Side-chain edits to a minibinder for a Helicobacter rhodanese domain-containing protein

The target was a rhodanese domain-containing protein from Helicobacter, possibly a single domain of the full protein.

Target sequence: MTDHSLDHAITLDSFNPSDYCIIDIRDHHSYQEGHLKGAIHLDDLQAIKDFALQRPDQKVLLQCWHGNTAGRYADLLHGMGLENIYFLKANIEDFKAHGLEMLGG

The site lay mostly on helices and offered both hydrophobic and charged side chains. The design set against it was a helical minibinder of 72 residues.

Starting binder sequence: MDELREALEAVLASEELSLEERIEELKRIANRTVQVLANANWENPEERRRERFYIDLYFEARDALEEARAAQ

Predicted structure:
Amino acid sequence: MTDHSLDHAITLDSFNPSDYCIIDIRDHHSYQEGHLKGAIHLDDLQAIKDFALQRPDQKVLLQCWHGNTAGRYADLLHGMGLENIYFLKANIEDFKAHGLEMLGG
Amino acid sequence: MDELREALEAVLASEELSLEERIEELKRIANRTVQVLANANWENPEERRRERFYIDLYFEARDALEEARAAQ
Repeated sequence: MTDHSLDHAITLDSFNPSDYCIIDIRDHHSYQEGHLKGAIHLDDLQAIKDFALQRPDQKVLLQCWHGNTAGRYADLLHGMGLENIYFLKANIEDFKAHGLEMLGG
Repeated sequence: MDELREALEAVLASEELSLEERIEELKRIANRTVQVLANANWENPEERRRERFYIDLYFEARDALEEARAAQ
């Protein structure tokens, strides 16, 4: 059982978007209103699992509003055996202040 | 009633389990729930509808597990 003892939580200070395939796991409406540039929208566990399984040599990062749901999904997927899952432990409100580009609207 | 849901409700309601026993039971429930999610045929519409049920159950078990570990 993984309890986040492995360092798969990514903070904004250490986050380089180009290192990851970024998945925004929020609801579709929230994604449309504003999302991180380059992020794709998948809010379905099986879709996220399949995406990551097809890309075993890439880092897949889950992102949500505050990092809590993304962390729980990452933990669940690690329990299934997927080791290339990361999550952004950060509030979406802080993304622009850290120089990240937001699209949508 | 789902067997894993019943087990979670029983461990949360128990006044007889030690903290260690509670932690081990919550781990078992979480692990079994992951197995169900990993092994389900989600192309089956009936099983697909139950996916959220098990995701929610997993989150509840993990929340309870974190609370129990913090009490150690």

The target's helices contributed Leu45, Gln46, Lys49, Arg72, Tyr73, Asp75, Leu76, Gly79 and Met80 to the site, and its loops added Met1 and Asp44. None of these binders was made or tested, and all structures and binding effects were computed.

In the starting model, the binder's second helix placed Asn31 against target Met1, and Val34, Leu37 and Ala38 over the patch formed by target Leu76, Gly79 and Met80. Binder Trp42, in a loop, rested on target Gln46. From the third helix, Ile55 met target Leu45, Tyr58 met target Asp75 and Leu76, and Phe59 met target Arg72 and Tyr73. Binder Arg48, Arg62, Asp63 and Arg69 formed salt bridges with target Asp44, Asp75, Arg72 and Asp3, respectively. Each variant was built on and compared with the template, meaning the best design up to that point.

The F59Y variant, set against the starting template, was predicted to be a much weaker binder. Phe59, on the binder's third helix, had packed against target Arg72 and Tyr73, but with tyrosine there the binder could not be placed reliably. Tyrosine adds only a hydroxyl, so the tip of the ring may have lacked either the room or the hydrogen-bond partner that such a group needs.

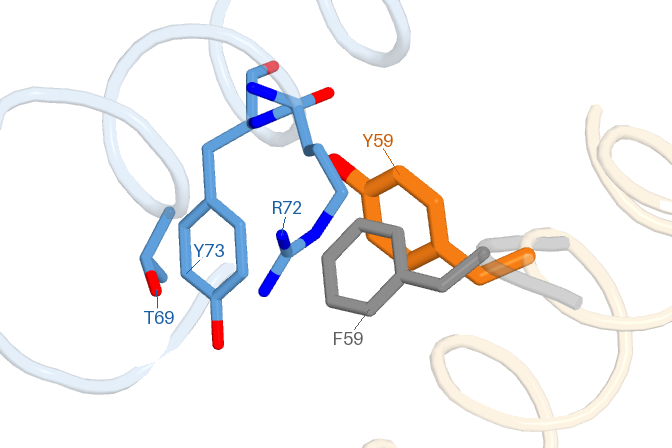
F59Y beside target Thr69, Arg72 and Tyr73, with the old side chain in gray, the new one in orange and the target's residues in blue. These views use one predicted model apiece and draw its polar contacts as dashes; a bond that most other predictions lack is treated as absent in the text.

Relative to the template, Y58M was expected to bind far worse. Binder Tyr58 had done two jobs from the third helix, hydrogen bonding to target Asp75 and lying against target Leu76. The methionine variant gave no dependable model of the complex. Methionine is hydrophobic but has neither a hydroxyl nor a flat, rigid ring, and either loss could have mattered.

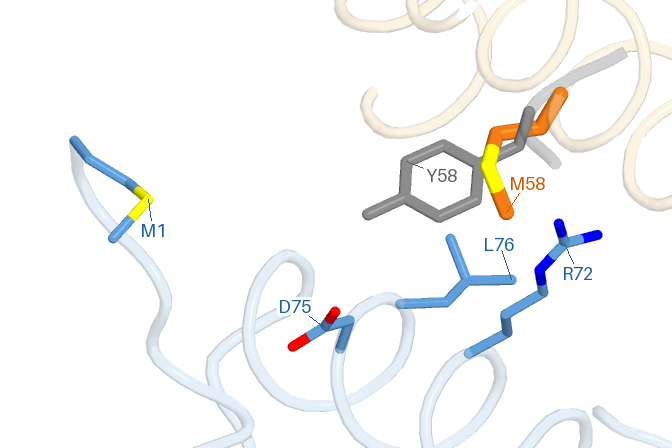
Y58M with target Met1, Arg72, Asp75 and Leu76.

In the predictions, A30V seemed neutral for binding. Ala30, on the binder's second helix, had only grazed target Met1, and valine made no lasting contact with the target. A small branched side chain was apparently tolerated at this edge without adding anything, and the template kept alanine.

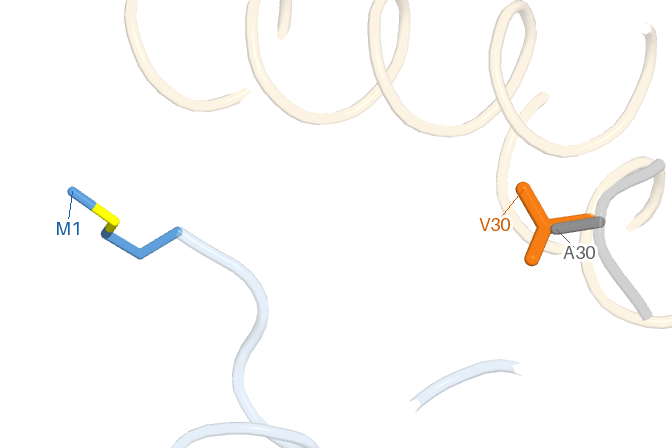
A30V near target Met1.

The A30F variant was modelled as a much weaker binder than the template. Where alanine had brushed target Met1, phenylalanine left the binder without a trustworthy position on the target. Since valine had been tolerated, the ring was plausibly too bulky for this spot, although no reliable contacts were available to confirm a clash.

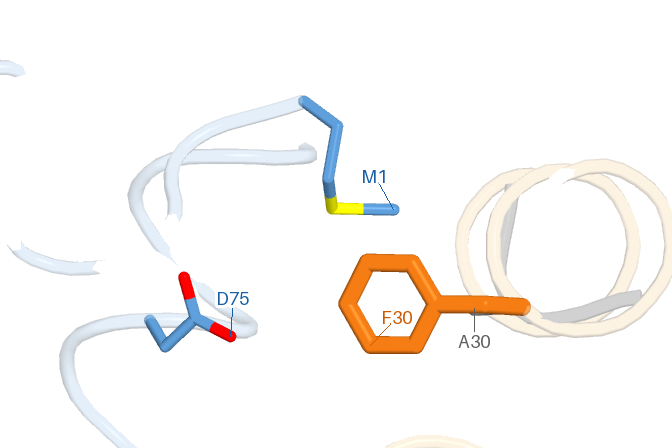
A30F, with the variant laid onto the template's pose, near target Met1 and Asp75.

Compared with the template, R62F was predicted to bind worse. Arg62, on the binder's third helix, had formed a salt bridge with target Asp75, and the variant's placement was uncertain. Phenylalanine cannot offset a carboxylate's charge, so the likely cost was leaving that aspartate beside a nonpolar ring.

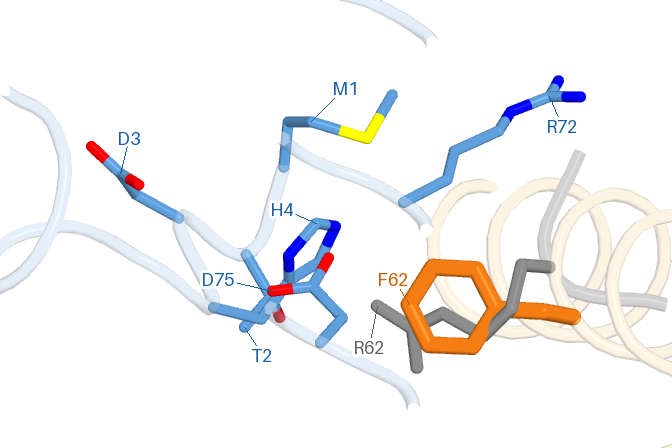
R62F with target Met1, Thr2, Asp3, His4, Arg72 and Asp75.

D63L appeared to hurt predicted binding. Asp63, also on the binder's third helix, had paired with target Arg72, whereas leucine found no consistent partner. The edit seemed to give up a favorable charge pair and gain no packing in return.

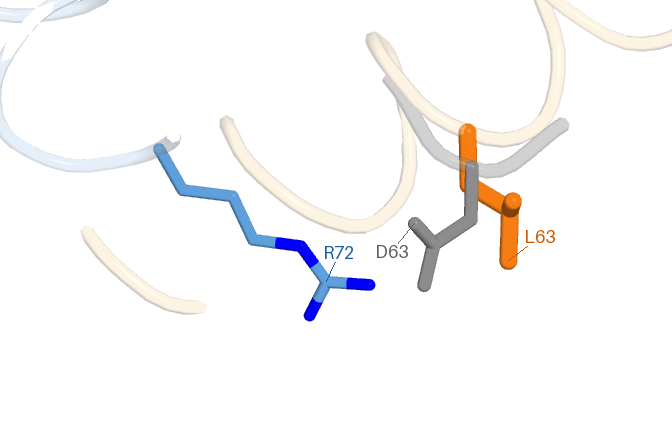
D63L beside target Arg72.

Set against the template, the V34W variant was computed to be a far weaker binder. Val34, on the binder's second helix, had nestled against target Leu76, Gly79 and Met80. With tryptophan, no convincing bound arrangement emerged. A glycine on a helix face lets a partner approach closely, and so large a ring probably could not fit where the compact valine had.

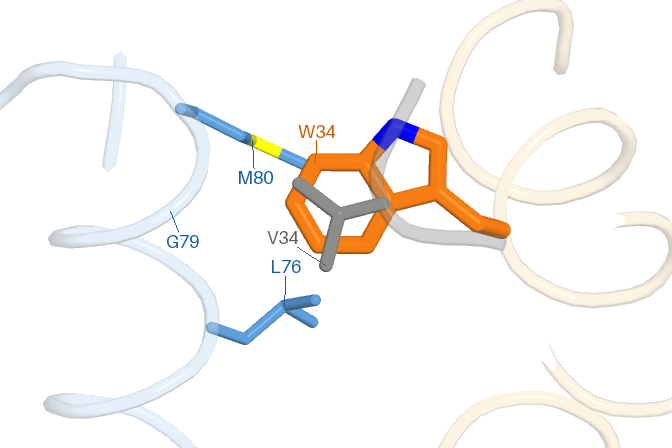
V34W with target Leu76, Gly79 and Met80.

Relative to the template, R62K was expected to bind better. Lysine at binder position 62 made the same salt bridge with target Asp75 that arginine had made. Taken with R62F, this suggested that the position needed a positive charge. The contacts did not show why lysine was preferred, though its smaller charged end may have fitted more easily beside binder Tyr58, which shared that aspartate. R62K was carried into the template.

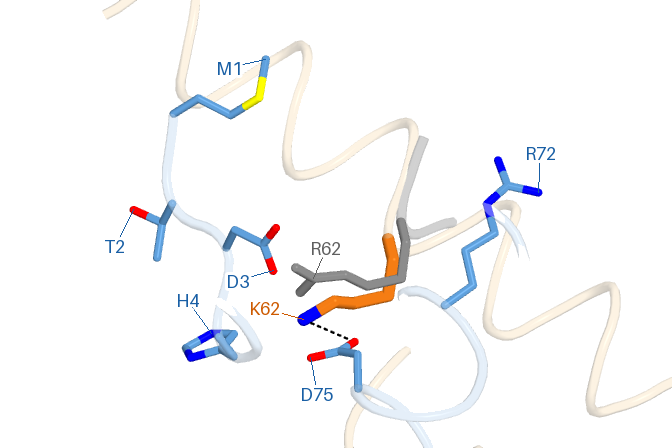
R62K with target Met1, Thr2, Asp3, His4, Arg72 and Asp75.

In the models, L37M seemed to hurt binding badly. Leu37, on the binder's second helix, had rested on target Leu76. Methionine kept that contact and also reached target Met80, while binder Glu51 came against target Leu45. These added contacts did not explain the result. One possibility was that the branched leucine fitted more snugly, and had less freedom to lose on binding, than the flexible methionine. Leucine stayed.

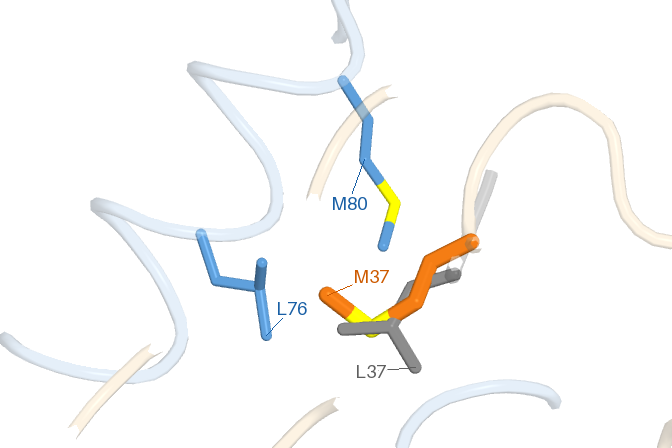
L37M against target Leu76 and Met80.

The Y58W variant was predicted to be a much weaker binder than the template. Tryptophan lay against target Arg72, Asp75 and Leu76, and binder Leu37 gained a contact with target Met80. However, the tyrosine's hydrogen bond to target Asp75 was gone, as was the salt bridge from binder Lys62 to the same residue. Broader packing apparently could not repay the loss of these polar partners. Both replacements tried at position 58 removed the hydroxyl, which pointed to a specific need for tyrosine.

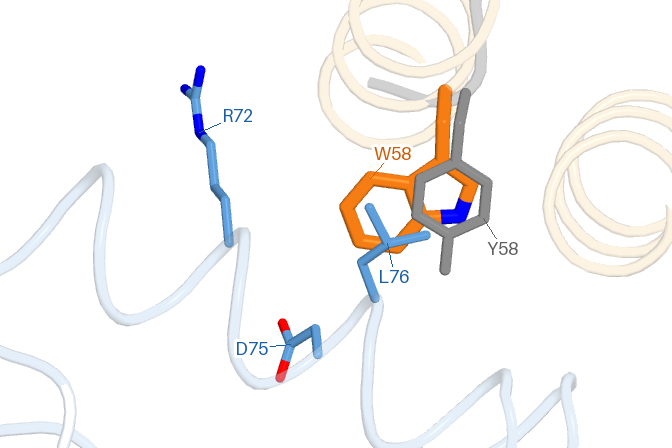
Y58W with target Arg72, Asp75 and Leu76.

Against the template, I55V was computed to bind far worse. Ile55, on the binder's third helix, had packed against target Leu45, while valine touched target Leu76 instead. Elsewhere, binder Leu37 picked up target Met80 and binder Glu51 picked up target Leu45. Valine is one carbon shorter, and the result suggested that isoleucine's reach to Leu45 was worth more than these rearranged contacts.

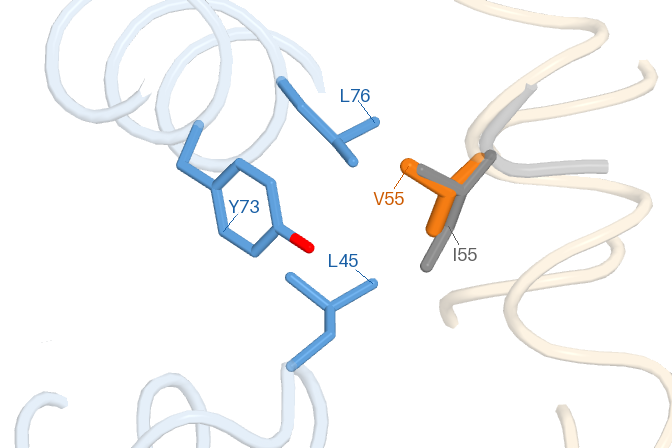
I55V among target Leu45, Tyr73 and Leu76.

D63I looked very damaging to predicted binding. Isoleucine leaned on target Arg72 where aspartate had formed a salt bridge. Binder Glu66 took over the pairing with that arginine, and binder Trp42 lost a hydrogen bond to target Gln46. The substitute bridge was evidently not enough. With leucine and isoleucine both disfavored, the simplest reading was that target Arg72 was best met by a carboxylate from position 63.

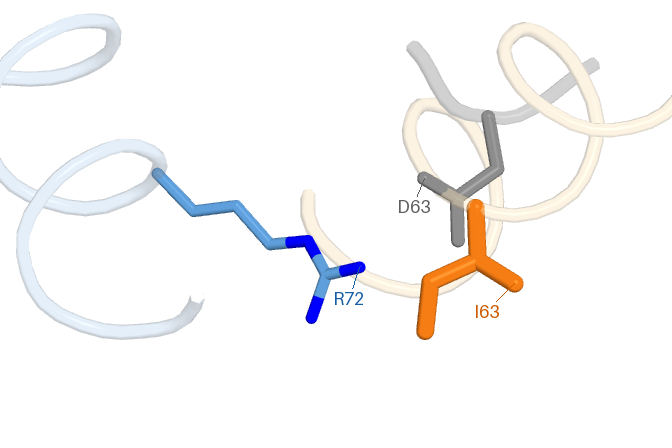
D63I beside target Arg72.

The E66L variant, set against the template, was modelled as a stronger binder. At this position on the binder's third helix, neither glutamate nor leucine held a persistent contact with the target, and the hydrogen bond from binder Trp42 to target Gln46 was lost. The contacts therefore did not account for the gain. Leucine favors helices and removed a negative charge near the edge of the interface, and either might have helped. E66L joined R62K in the template.

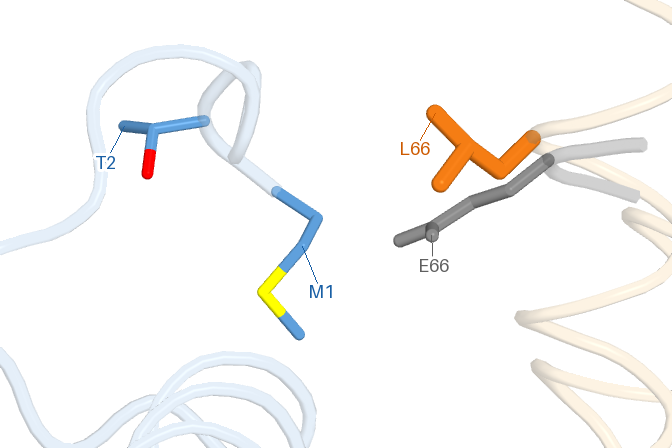
E66L near target Met1 and Thr2.

Relative to that template, E51N was expected to bind much worse. Glu51, on the binder's third helix, had sat close to target Asp44, a like-charge pairing that would ordinarily repel. Asparagine only skimmed target Gln46, and the binder shifted on the target. Binder Leu37 and Trp42 gained packing with target Met80, and Trp42 also met target Lys49. In exchange, binder Arg48 lost its salt bridge to target Asp44, and the template's hydrogen bonds from the binder's Ala38 backbone to target Lys49 and from binder Arg52 to target Tyr73 disappeared. Glu51 may have helped to position the neighboring binder arginines, which would outweigh a local repulsion. It was retained.

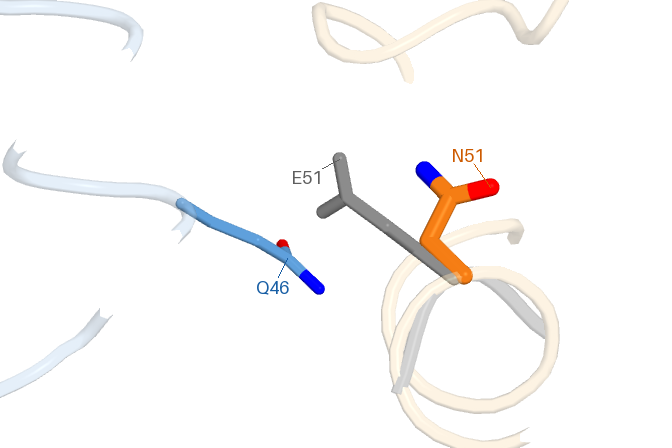
E51N near target Gln46, with the old binder laid onto the new pose.

By prediction, W42Y seemed to leave binding about the same. Trp42, in the loop between the binder's second and third helices, had packed against target Gln46. Tyrosine preserved that contact and added a hydrogen bond to target Asp44. Hydrogen bonds at an interface's rim compete with water, which may be why this one brought no clear benefit. The template kept tryptophan.

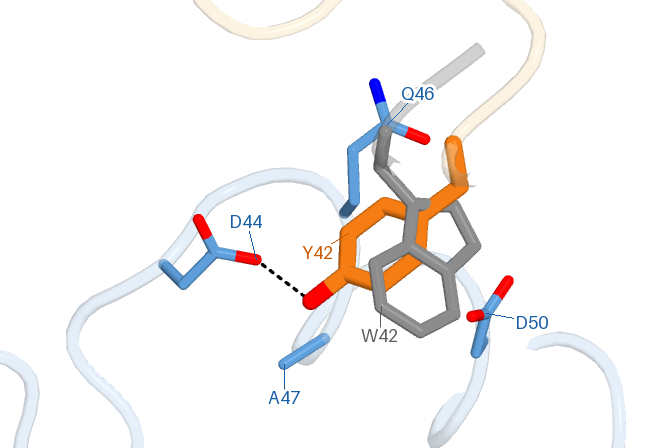
W42Y with target Asp44, Gln46, Ala47 and Asp50.

The N41K variant was predicted to be a stronger binder than the template. Neither asparagine nor lysine at this binder loop position stayed in touch with the target, so no direct contact explained the improvement. Longer-range attraction to the target's acidic residues, or a change in the loop's preferred shape, was possible but not shown. N41K was carried forward.

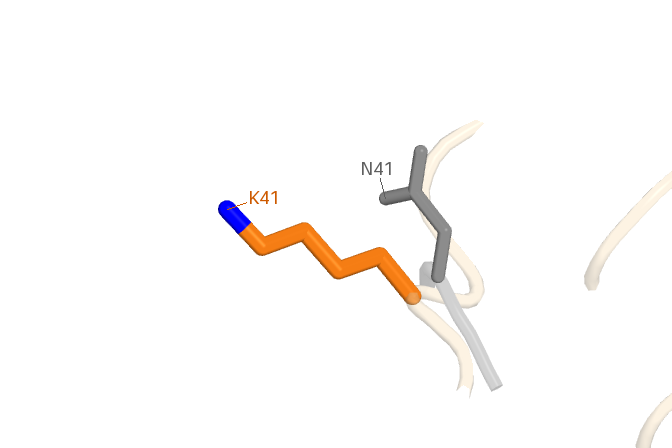
N41K in the binder's loop, with no target residue close enough to be drawn.

The best design overall was N41K/R62K/E66L, which was predicted to bind far better than the starting design.

Final binder sequence: MDELREALEAVLASEELSLEERIEELKRIANRTVQVLANAKWENPEERRRERFYIDLYFEAKDALLEARAAQ

Its interface was modelled with confidence and retained the central packing of the start. In this model, binder Ile55 touched both Leu45 and Leu76 of the target, and binder Leu66 lay against target Met1. The latter contact had not been steady when E66L was introduced, so it offered only a tentative reason for that edit's benefit.

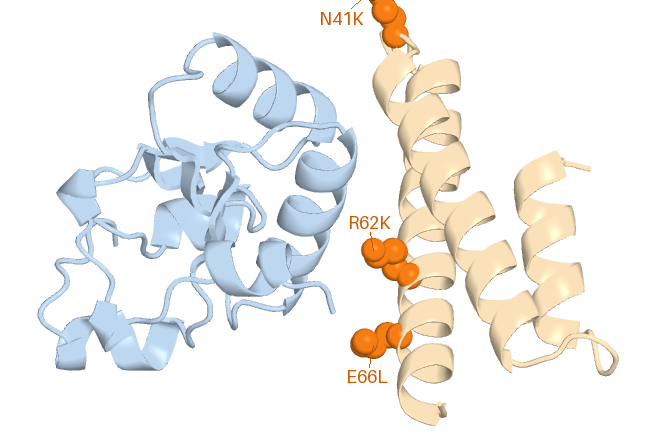
The whole final complex, with the target in pale blue, the binder in pale orange and the side chains of N41K/R62K/E66L as orange spheres.

Taken together, the predictions favored a binder that covered target Leu45, Leu76, Gly79 and Met80 with closely sized hydrophobic side chains: compact Val34, branched Leu37 and full-length Ile55, alongside Ala38, which was not varied. They favored an unsubstituted phenyl ring at binder position 59 against target Arg72 and Tyr73. Target Asp75 was best served by a hydrogen bond from binder Tyr58 together with a positive charge at position 62, preferably lysine, and target Arg72 by binder Asp63. Around the binder's periphery, they preferred Lys41 and Leu66 and accepted valine at 30 and tyrosine at 42. They disfavored large rings at 30 and 34, nonpolar replacements for the salt bridges at 62 and 63, and exchanging Glu51 for asparagine despite its like-charged neighbor. Even conservative edits in the packed center were predicted to be costly, including those that added contacts.